Interviewer: Arginine turns up again and again at this site on the target, a YlxR domain-containing protein from Mycobacteriales.

The target sequence is: MAQHEFSAETRECTGQPVRTCVGCRKRALAADLLRVVAREVQPEGWAAVPDPRRRLPGRGAWLHPEPNCLSLAEKRRAFGRALRVSGTLDTAALDREIEQIS

The starting design, an 82-residue minibinder, is: NEEKTLKELEKDLENNPYINDEEELEDFIDYYYYDLEDKYEKYLKSKSARRAMRKARREMKKLYKKFKKRIKKRKKLKKKQQ

Folding the sequences together gives this model.
């Protein structure tokens, strides 16, 4: 499993937004994370949709684009919690996006 | 317990210079809530655990409002100095 490190000195030097990965729960620059949003699907439920260009509206969750962090997020049911949706959450599109990156 | 988590959260918020926007603040607080929720997962059917979680959420909402005001004040001061 990859180790993710973040320091106060890195934050001060960049001034860029910092987010927390929903998988490993480590802080990182938003630029290094994949934004994920919820989309309502029919007949009921939600899909976790990757937003690599950060253009989709709504609340976002943030994830290192790595299989290990995806697995941790799924174990913790982090996407439903972070995206504030209940019920079924389909992660197939997110799984595919992470496979294509790695 | 929830009181320890709340004290730790407030201390980390006071001492954390990284939090400069509302989304980051919300994420930071929410992860403490999720950690607490995981600790109580086996007991969430109990009335006392549910009360503790509701109390924790209310207190975290108060902390969010408190630190949100500080973020807005810092942003306003930066604009004046520019």
């Amino acid at each position: 499993m990859a180790q993710h490190e973040f320091s106060a000195e890195t934050r001060e030097c960049t001034g860029q937004p910092v987010r927390t990965c929903v998988g490993c729960r480590k802080r990182a620059l938003a630029a290094d994370l994949l934004r994920v949003v919820a989309r309502e699907v029919q007949p009921e439920g939600w899909a976790a949709v990757p937003d690599p260009r950060r253009r989709l509206p709504g609340r976002g969750a943030w994830l290192h684009p790595e299989p290990n962090c995806l697995s941790l997020a799924e174990k913790r049911r982090a996407f439903g919690r972070a995206l504030r949706v209940s019920g079924t959450l389909d992660t197939a599109a997110l799984d595919r996006e992470i496979e294509q990156i790695s | 317990n929830e009181e320890k988590t709340l004290k730790e959260l407030e201390k980390d918020l006071e001492n954390n210079p990284y939090i400069n926007d509302e989304e980051e603040l919300e994420d930071f607080i929410d992860y403490y809530y999720y950690d607490l929720e995981d600790k109580y997962e086996k007991y969430l059917k109990s009335k006392s655990a549910r009360r503790a979680m509701r109390k924790a959420r209310r207190e975290m909402k108060k902390l969010y409002k408190k630190f949100k005001k500080r973020i807005k004040k810092r942003k306003k001061l930066k604009k004046k100095q520019q």

What kind of evidence are we discussing?

Designer: Every structure and binding outcome here is predicted by computer, and none is measured. Each mutant is built on the best design so far, the incumbent, and compared with it. The binder initially meets the target mainly through its second helix and the preceding loop.

Interviewer: True or false: compared with the start, Y34F changes binding very little.

Designer: False; predicted binding improves. Tyr34, on the binder's second helix, lies against target Arg81 and hydrogen-bonds to its backbone. Phe34 keeps that packing, hydrogen-bonds to Arg81 through its own backbone, and also reaches target Ala82. A ring without the hydroxyl may suit this small nonpolar patch better. This mutant becomes the incumbent.

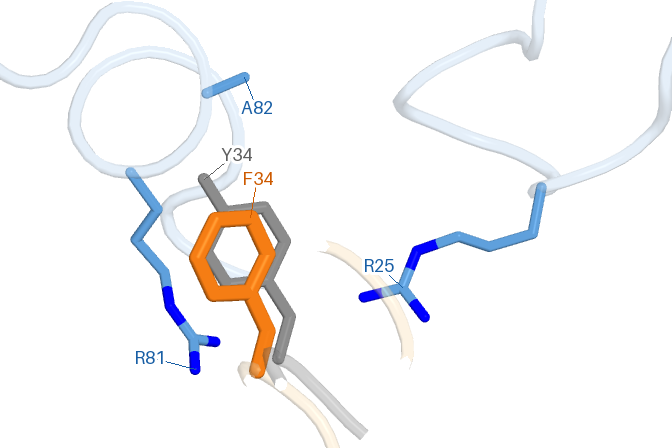
Y34F beside target Arg25, Arg81 and Ala82, with the old side chain gray, the new one orange and target residues blue. These views use one predicted model apiece and draw its polar contacts as dashes; some don't hold up in repeat predictions, and the text doesn't count them.

Interviewer: Does R74H make the binder stick better?

Designer: No, modelled binding stays roughly where it is. Position 74 is on the binder's third helix, where neither arginine nor histidine makes a lasting contact with the target. The incumbent stays.

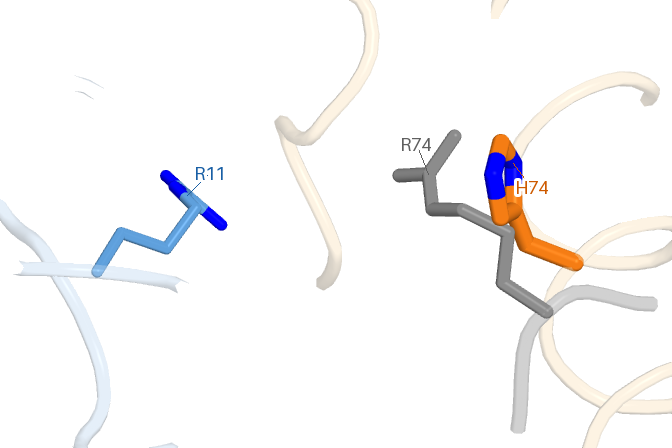
R74H, shown with target Arg11.

Interviewer: What is the expected outcome of D35W?

Designer: Probably diminished binding. Asp35, on the binder's second helix, forms a salt bridge with target Arg25, which a bulky, neutral tryptophan cannot replace. The mutant has no reliable predicted placement, so either lost charge or added size could be responsible. Asp35 is retained.

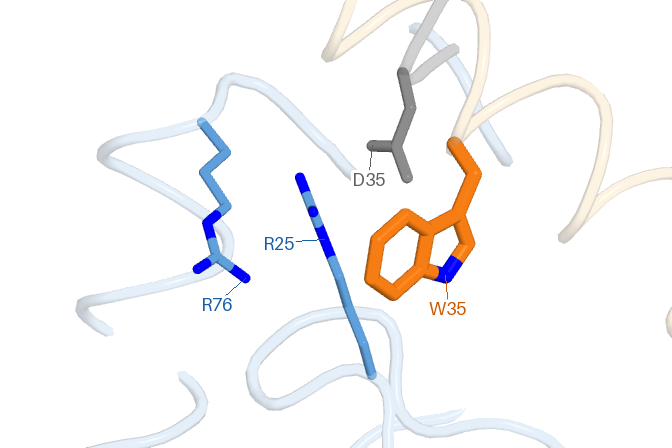
D35W near target Arg25 and Arg76.

Interviewer: Does E41D weaken or strengthen the grip?

Designer: Neither, the predicted grip is essentially unchanged. Glu41, in a binder loop, only grazes target Arg77, and the shorter aspartate has no consistent partner. There seems to be little to lose here, and the mutation is not carried forward.

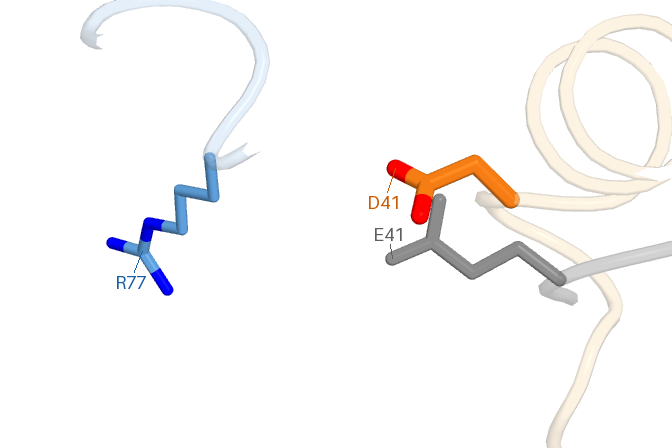
E41D, shown with target Arg77.

Interviewer: Is the binder worse than the incumbent after N16D+N20H+E37Q?

Designer: Yes, it is predicted to bind far worse. The binder's loop residues Asn16 and Asn20 just brush target Arg27 and Arg11, respectively, while Glu37 on its second helix forms a salt bridge with target Arg81. Neutralizing Glu37 is a plausible cause, but the mutations come together and the resulting complex is uncertain, so none can be singled out. All are dropped.

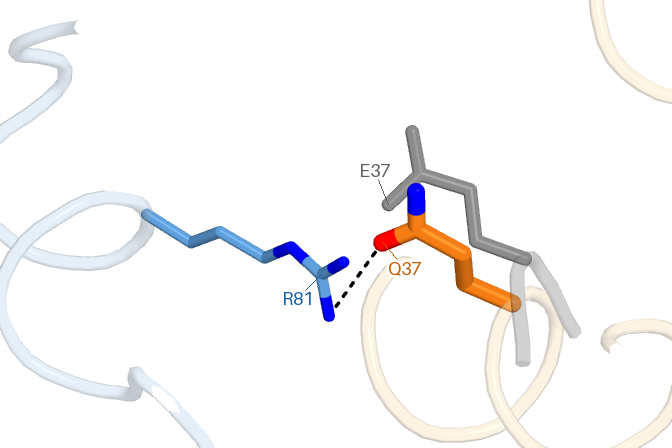
The E37Q mutation beside target Arg81.

Interviewer: Before I put D30G on the order sheet, does it hurt binding?

Designer: Yes, computed binding suffers. Asp30, on the binder's second helix, pairs its charge with target Arg59 and Arg84. Glycine removes that side chain and tends to loosen helices, and either effect could explain why the mutant finds no clear position on the target. Asp30 stays.

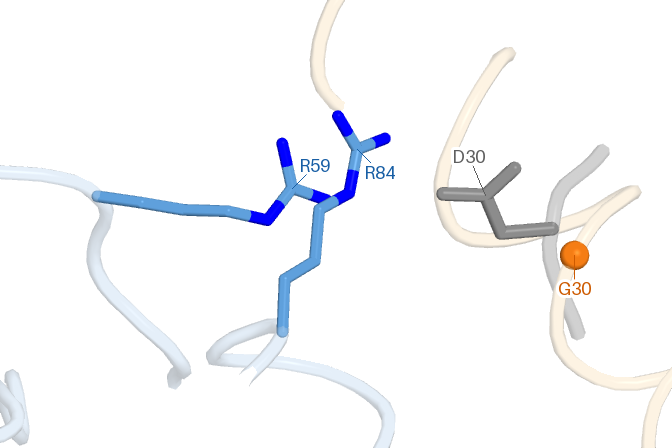
D30G with target Arg59 and Arg84.

Interviewer: True or false: N20P+Y31M+F34Y makes little difference to binding.

Designer: False; predicted binding deteriorates. In the binder's loop, Pro20 trades a faint contact with target Arg11 for equally faint ones with Val18, Arg19 and Arg27. Binder Met31 covers target Thr20, Val22 and Arg25, as Tyr31 does, while Tyr34 keeps target Arg81 but loses Ala82.

The whole binder also shifts. Its Asp38 and Glu41 gain salt bridges to target Arg77, but its Asp21, Glu23 and Glu26 lose their links to target Arg19, Trp62 and Arg59, respectively. Undoing Y34F probably contributes, though the other mutations may too. The incumbent stands.

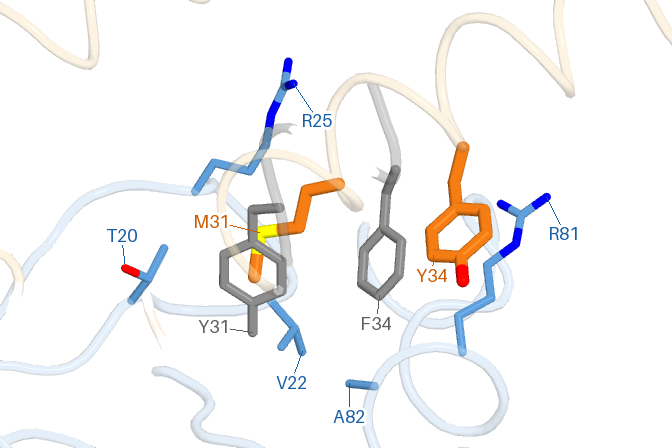
Y31M and F34Y against target Thr20, Val22, Arg25, Arg81 and Ala82.

Interviewer: Does D30E help the binder hold on to the target?

Designer: No, it makes predicted binding worse. Glutamate keeps the charge that binder Asp30 offers to target Arg59 and Arg84, yet the mutant cannot be placed with confidence. I infer that reach matters as well as charge, since an extra methylene could carry the carboxylate out of position. The mutation is discarded.

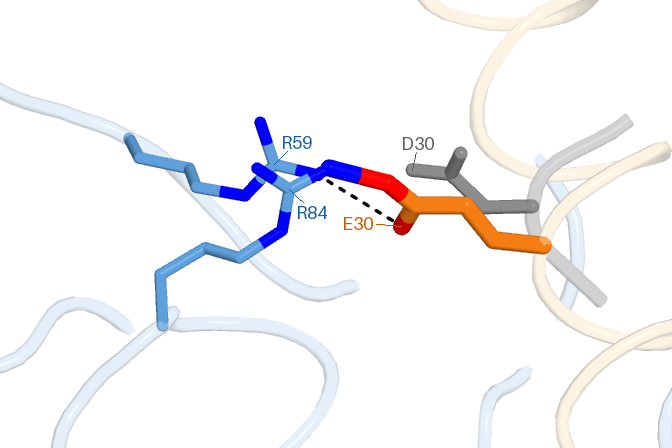
D30E beside target Arg59 and Arg84.

Interviewer: What should we expect from D35T?

Designer: Probably weaker binding. Binder Asp35's salt bridge with target Arg25 dwindles to a glancing touch from threonine. Elsewhere, binder Glu23 loses its hydrogen bond to target Trp62, and binder Phe34 comes off target Ala82. Since small and large neutral replacements both fare worse, the charge at 35 seems to matter, and aspartate remains.

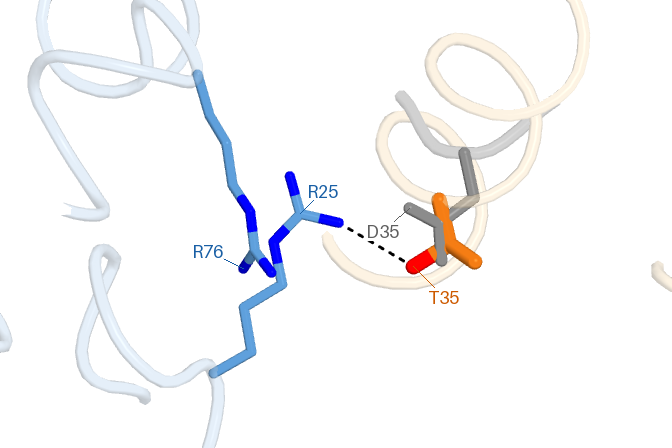
D35T near target Arg25 and Arg76.

Interviewer: Would E23K loosen or tighten the binder's hold?

Designer: Loosen it greatly, according to the prediction. Glu23, early in the binder's second helix, rests against target Arg19, forms a salt bridge with it and hydrogen-bonds to target Trp62. Lysine brings a positive charge toward that arginine, so repulsion is a reasonable guess, although there is no dependable structure to confirm it. The incumbent is unchanged.

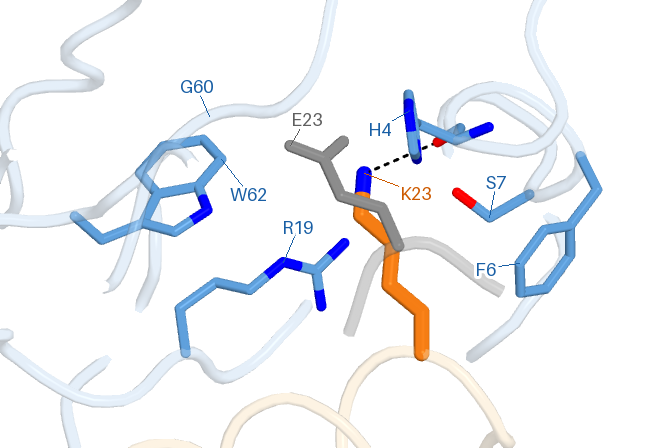
E23K with target residues including Arg19, Gly60 and Trp62.

Interviewer: Does E24Q+Y31S+F34M leave a worse binder than the incumbent?

Designer: Yes, a far worse one in the model, with no settled binding position. In the incumbent, Glu24 lies against target Val18 and pairs with target Arg27. Its Tyr31 covers target Thr20, Val22 and Arg25, and its Phe34 covers target Arg81 and Ala82. The second helix gives up a charge and both of these rings at once, so the blame cannot be divided. None of this is kept.

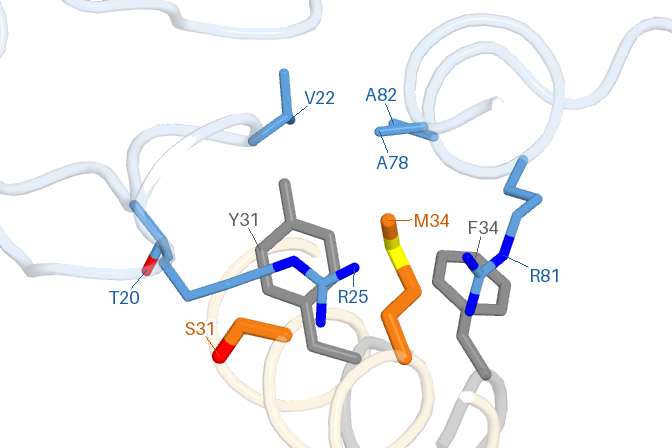
Y31S and F34M with target Thr20, Val22, Arg25, Ala78, Arg81 and Ala82.

Interviewer: Before I order D27N, does it harm binding?

Designer: No, it is predicted to help a great deal. Asp27, on the binder's second helix, has a salt bridge with target Arg59, whereas Asn27 only skims target Arg59, Gly60 and Trp62. The gains appear nearby, where binder Glu24 now packs against target Arg19 and hydrogen-bonds to the side chain and backbone of target Thr20. Perhaps a charge at 27 is costly to bury among the binder's other acids, and removing it lets the helix settle. This is the new incumbent.

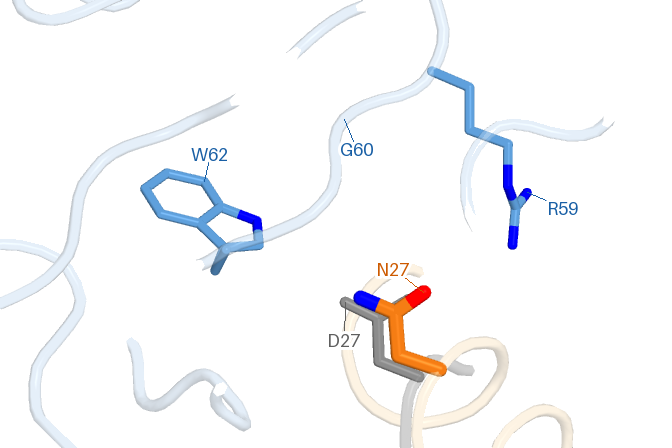
D27N beside target Arg59, Gly60 and Trp62.

Interviewer: True or false: E26S+N27L+F28I leaves binding much as it is.

Designer: False; modelled binding improves. All three sit on the binder's second helix. Ser26 hydrogen-bonds to target Arg59 and Arg84, replacing glutamate's salt bridges. Leu27 packs against target Arg59 and Ala82, and Ile28 against target Arg27, where their predecessors make only light contact.

Binder Asp12 also gains a salt bridge to target Arg27, while binder Glu23 leaves target Arg19 and Trp62 for the backbone of Gly60. Arginine has a hydrocarbon stem that nonpolar side chains can lie along, which may explain the gain, but no single mutation can claim it. All three enter the incumbent.

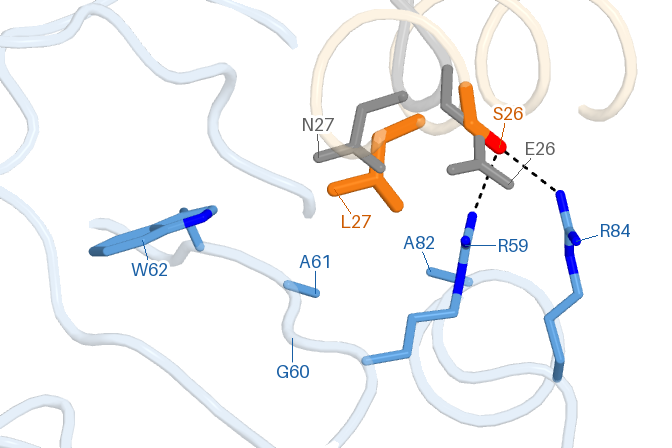
N27L and E26S among target Arg59, Gly60, Ala61, Trp62, Ala82 and Arg84.

Interviewer: What is the likely outcome of D21W?

Designer: Sharply diminished binding is expected. Asp21, in the loop before the binder's second helix, forms a salt bridge with target Arg19. Tryptophan removes the charge and adds a large ring, and no trustworthy complex emerges. That loop contact may be an anchor, and Asp21 stays.

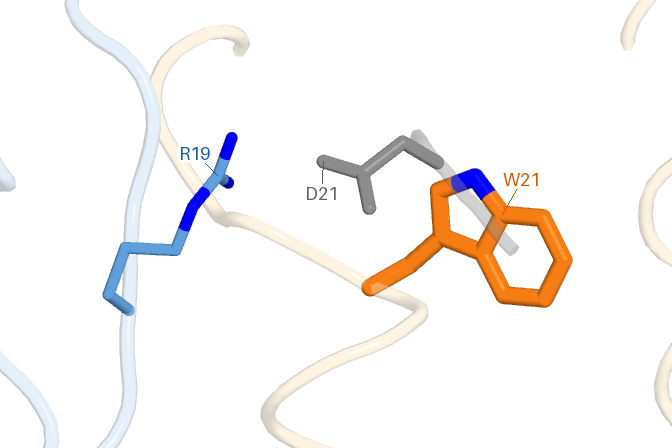
D21W laid onto the earlier design's pose, beside target Arg19.

Interviewer: Does E23T strengthen the grip or weaken it?

Designer: Neither, the computed grip is about the same. Binder Glu23 now leans on target Arg59 and hydrogen-bonds to the backbone of target Gly60. Threonine makes no persistent contact, though binder Glu41 picks up a salt bridge to target Arg77. Glutamate looks dispensable in this background, which hints that the trouble with E23K is the positive charge. The incumbent holds.

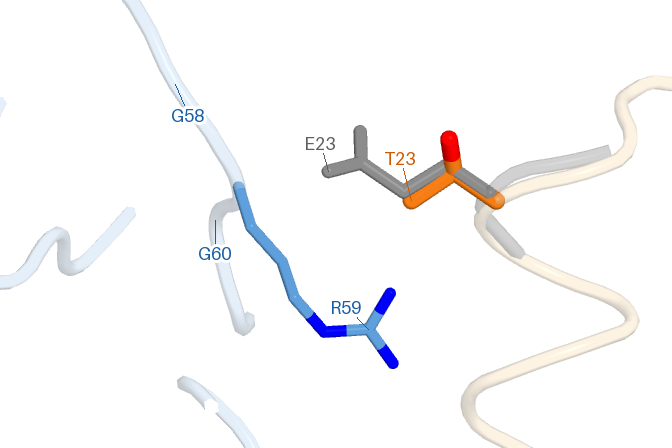
E23T near target Gly58, Arg59 and Gly60.

Interviewer: Is the binder any worse after E23Q+F34D+D38G?

Designer: Yes, predicted binding is far worse, and the mutant's placement is unresolved. Besides altering binder Glu23 next to target Arg59 and Gly60, it replaces the ring lying on target Arg81 and Ala82 with a small acid, and removes binder Asp38's salt bridge to Arg81. Since position 23 tolerates threonine, I suspect the losses around Arg81, but they are not isolated. The set is rejected.

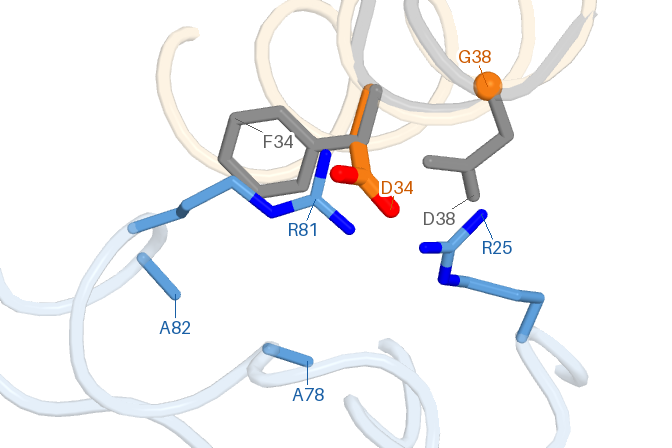
F34D and D38G laid onto the earlier design's pose, with target Arg25, Ala78, Arg81 and Ala82.

Interviewer: Before E24Y goes on the order sheet, does it hurt binding?

Designer: Yes, modelled binding suffers badly. Binder Glu24 lies along target Arg19 and hydrogen-bonds to the backbone and side chain of target Thr20. Tyrosine probably cannot reproduce that carboxylate geometry, and the mutant has no convincing docked arrangement. Glu24 is retained.

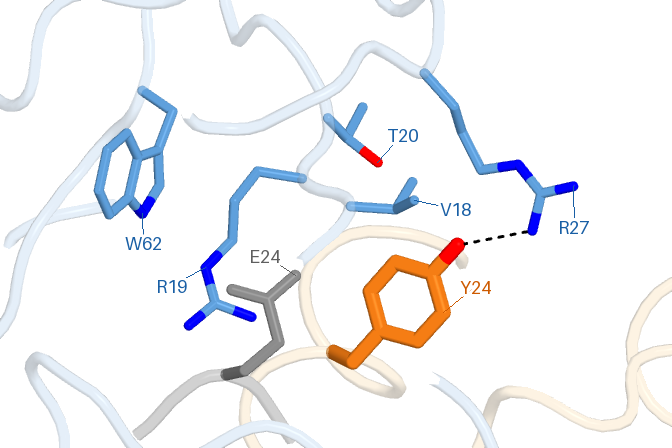
E24Y with target Val18, Arg19, Thr20, Arg27 and Trp62.

Interviewer: True or false: E24F changes binding very little.

Designer: False; predicted binding deteriorates steeply, again without a reliable placement. Phenylalanine's side chain cannot make binder Glu24's hydrogen bonds to target Thr20. A ring fares poorly here with or without a hydroxyl, which suggests a need for a slimmer, polar side chain. The incumbent stays.

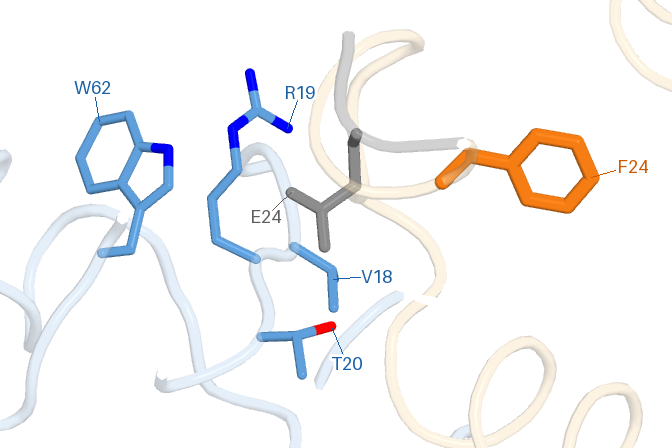
E24F laid onto the earlier design's pose, near target Val18, Arg19, Thr20 and Trp62.

Interviewer: Does D30S make the binder stick better?

Designer: No, it makes computed binding far worse. Binder Asp30's salt bridges to target Arg59 and Arg84 give way to a serine that scarcely reaches Arg84. Binder Ser26 and Leu27 also lose hold of Arg59, although the backbone of binder Phe34 gains a hydrogen bond to target Arg81. Aspartate may hold Arg59 where its neighbors can use it, and it stays in place.

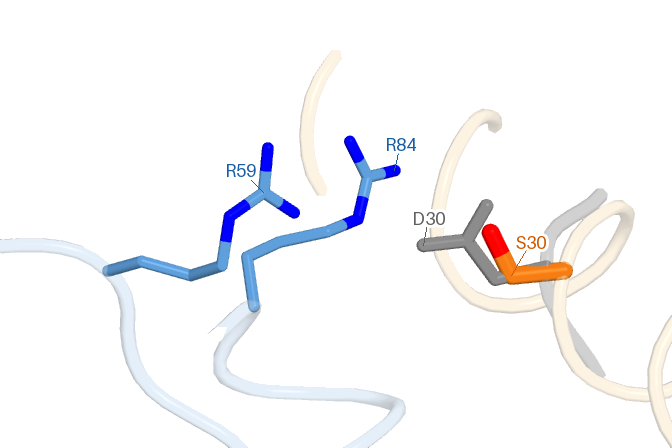
D30S beside target Arg59 and Arg84.

Interviewer: Which design comes out best overall?

Designer: The one carrying E26S+D27L+F28I+Y34F relative to the start. It is predicted to bind far better than the starting design, and its interface is modelled with confidence.

Its sequence is: NEEKTLKELEKDLENNPYINDEEELSLIIDYYYFDLEDKYEKYLKSKSARRAMRKARREMKKLYKKFKKRIKKRKKLKKKQQ

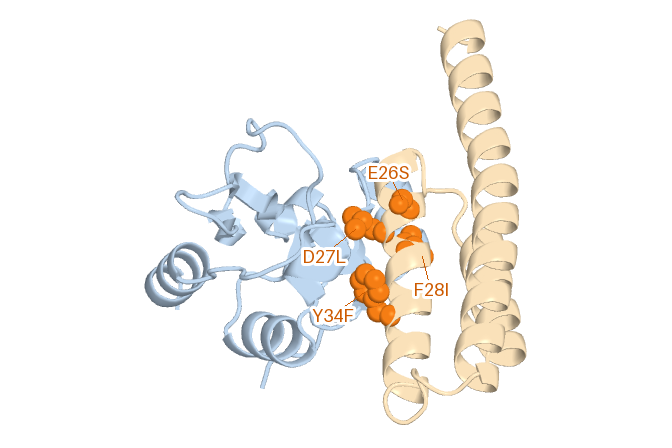
The whole final complex, with the target pale blue, the binder pale orange and side chains that differ from the start as orange spheres.

Interviewer: So what does this target want from a binder?

Designer: The predictions favor well-placed acids facing its arginines. The clearest case is binder Asp30 against target Arg59 and Arg84, where even glutamate falls short. Single mutations also support binder Asp21 against target Arg19, binder Asp35 against target Arg25, and binder Glu24 hydrogen-bonding to target Thr20. The binder's Glu37 and Asp38 pair with target Arg81, though their individual importance is untested.

Between those charges, the predictions favor uncharged side chains. Binder position 34 prefers phenylalanine to tyrosine against target Arg81 and Ala82, and position 27 does better neutral, even at the cost of a salt bridge. The binder's Ser26, Leu27 and Ile28 are favored as a group, while its Tyr31 covers target Thr20, Val22 and Arg25 but is never varied alone.

On the binder, the predictions argue against lysine at 23, aromatic rings at 21, 24 or 35, and losing the aspartates at 30 and 35. They favor a helix that meets the charged tips of the target's arginines with acids and their stems with nonpolar side chains.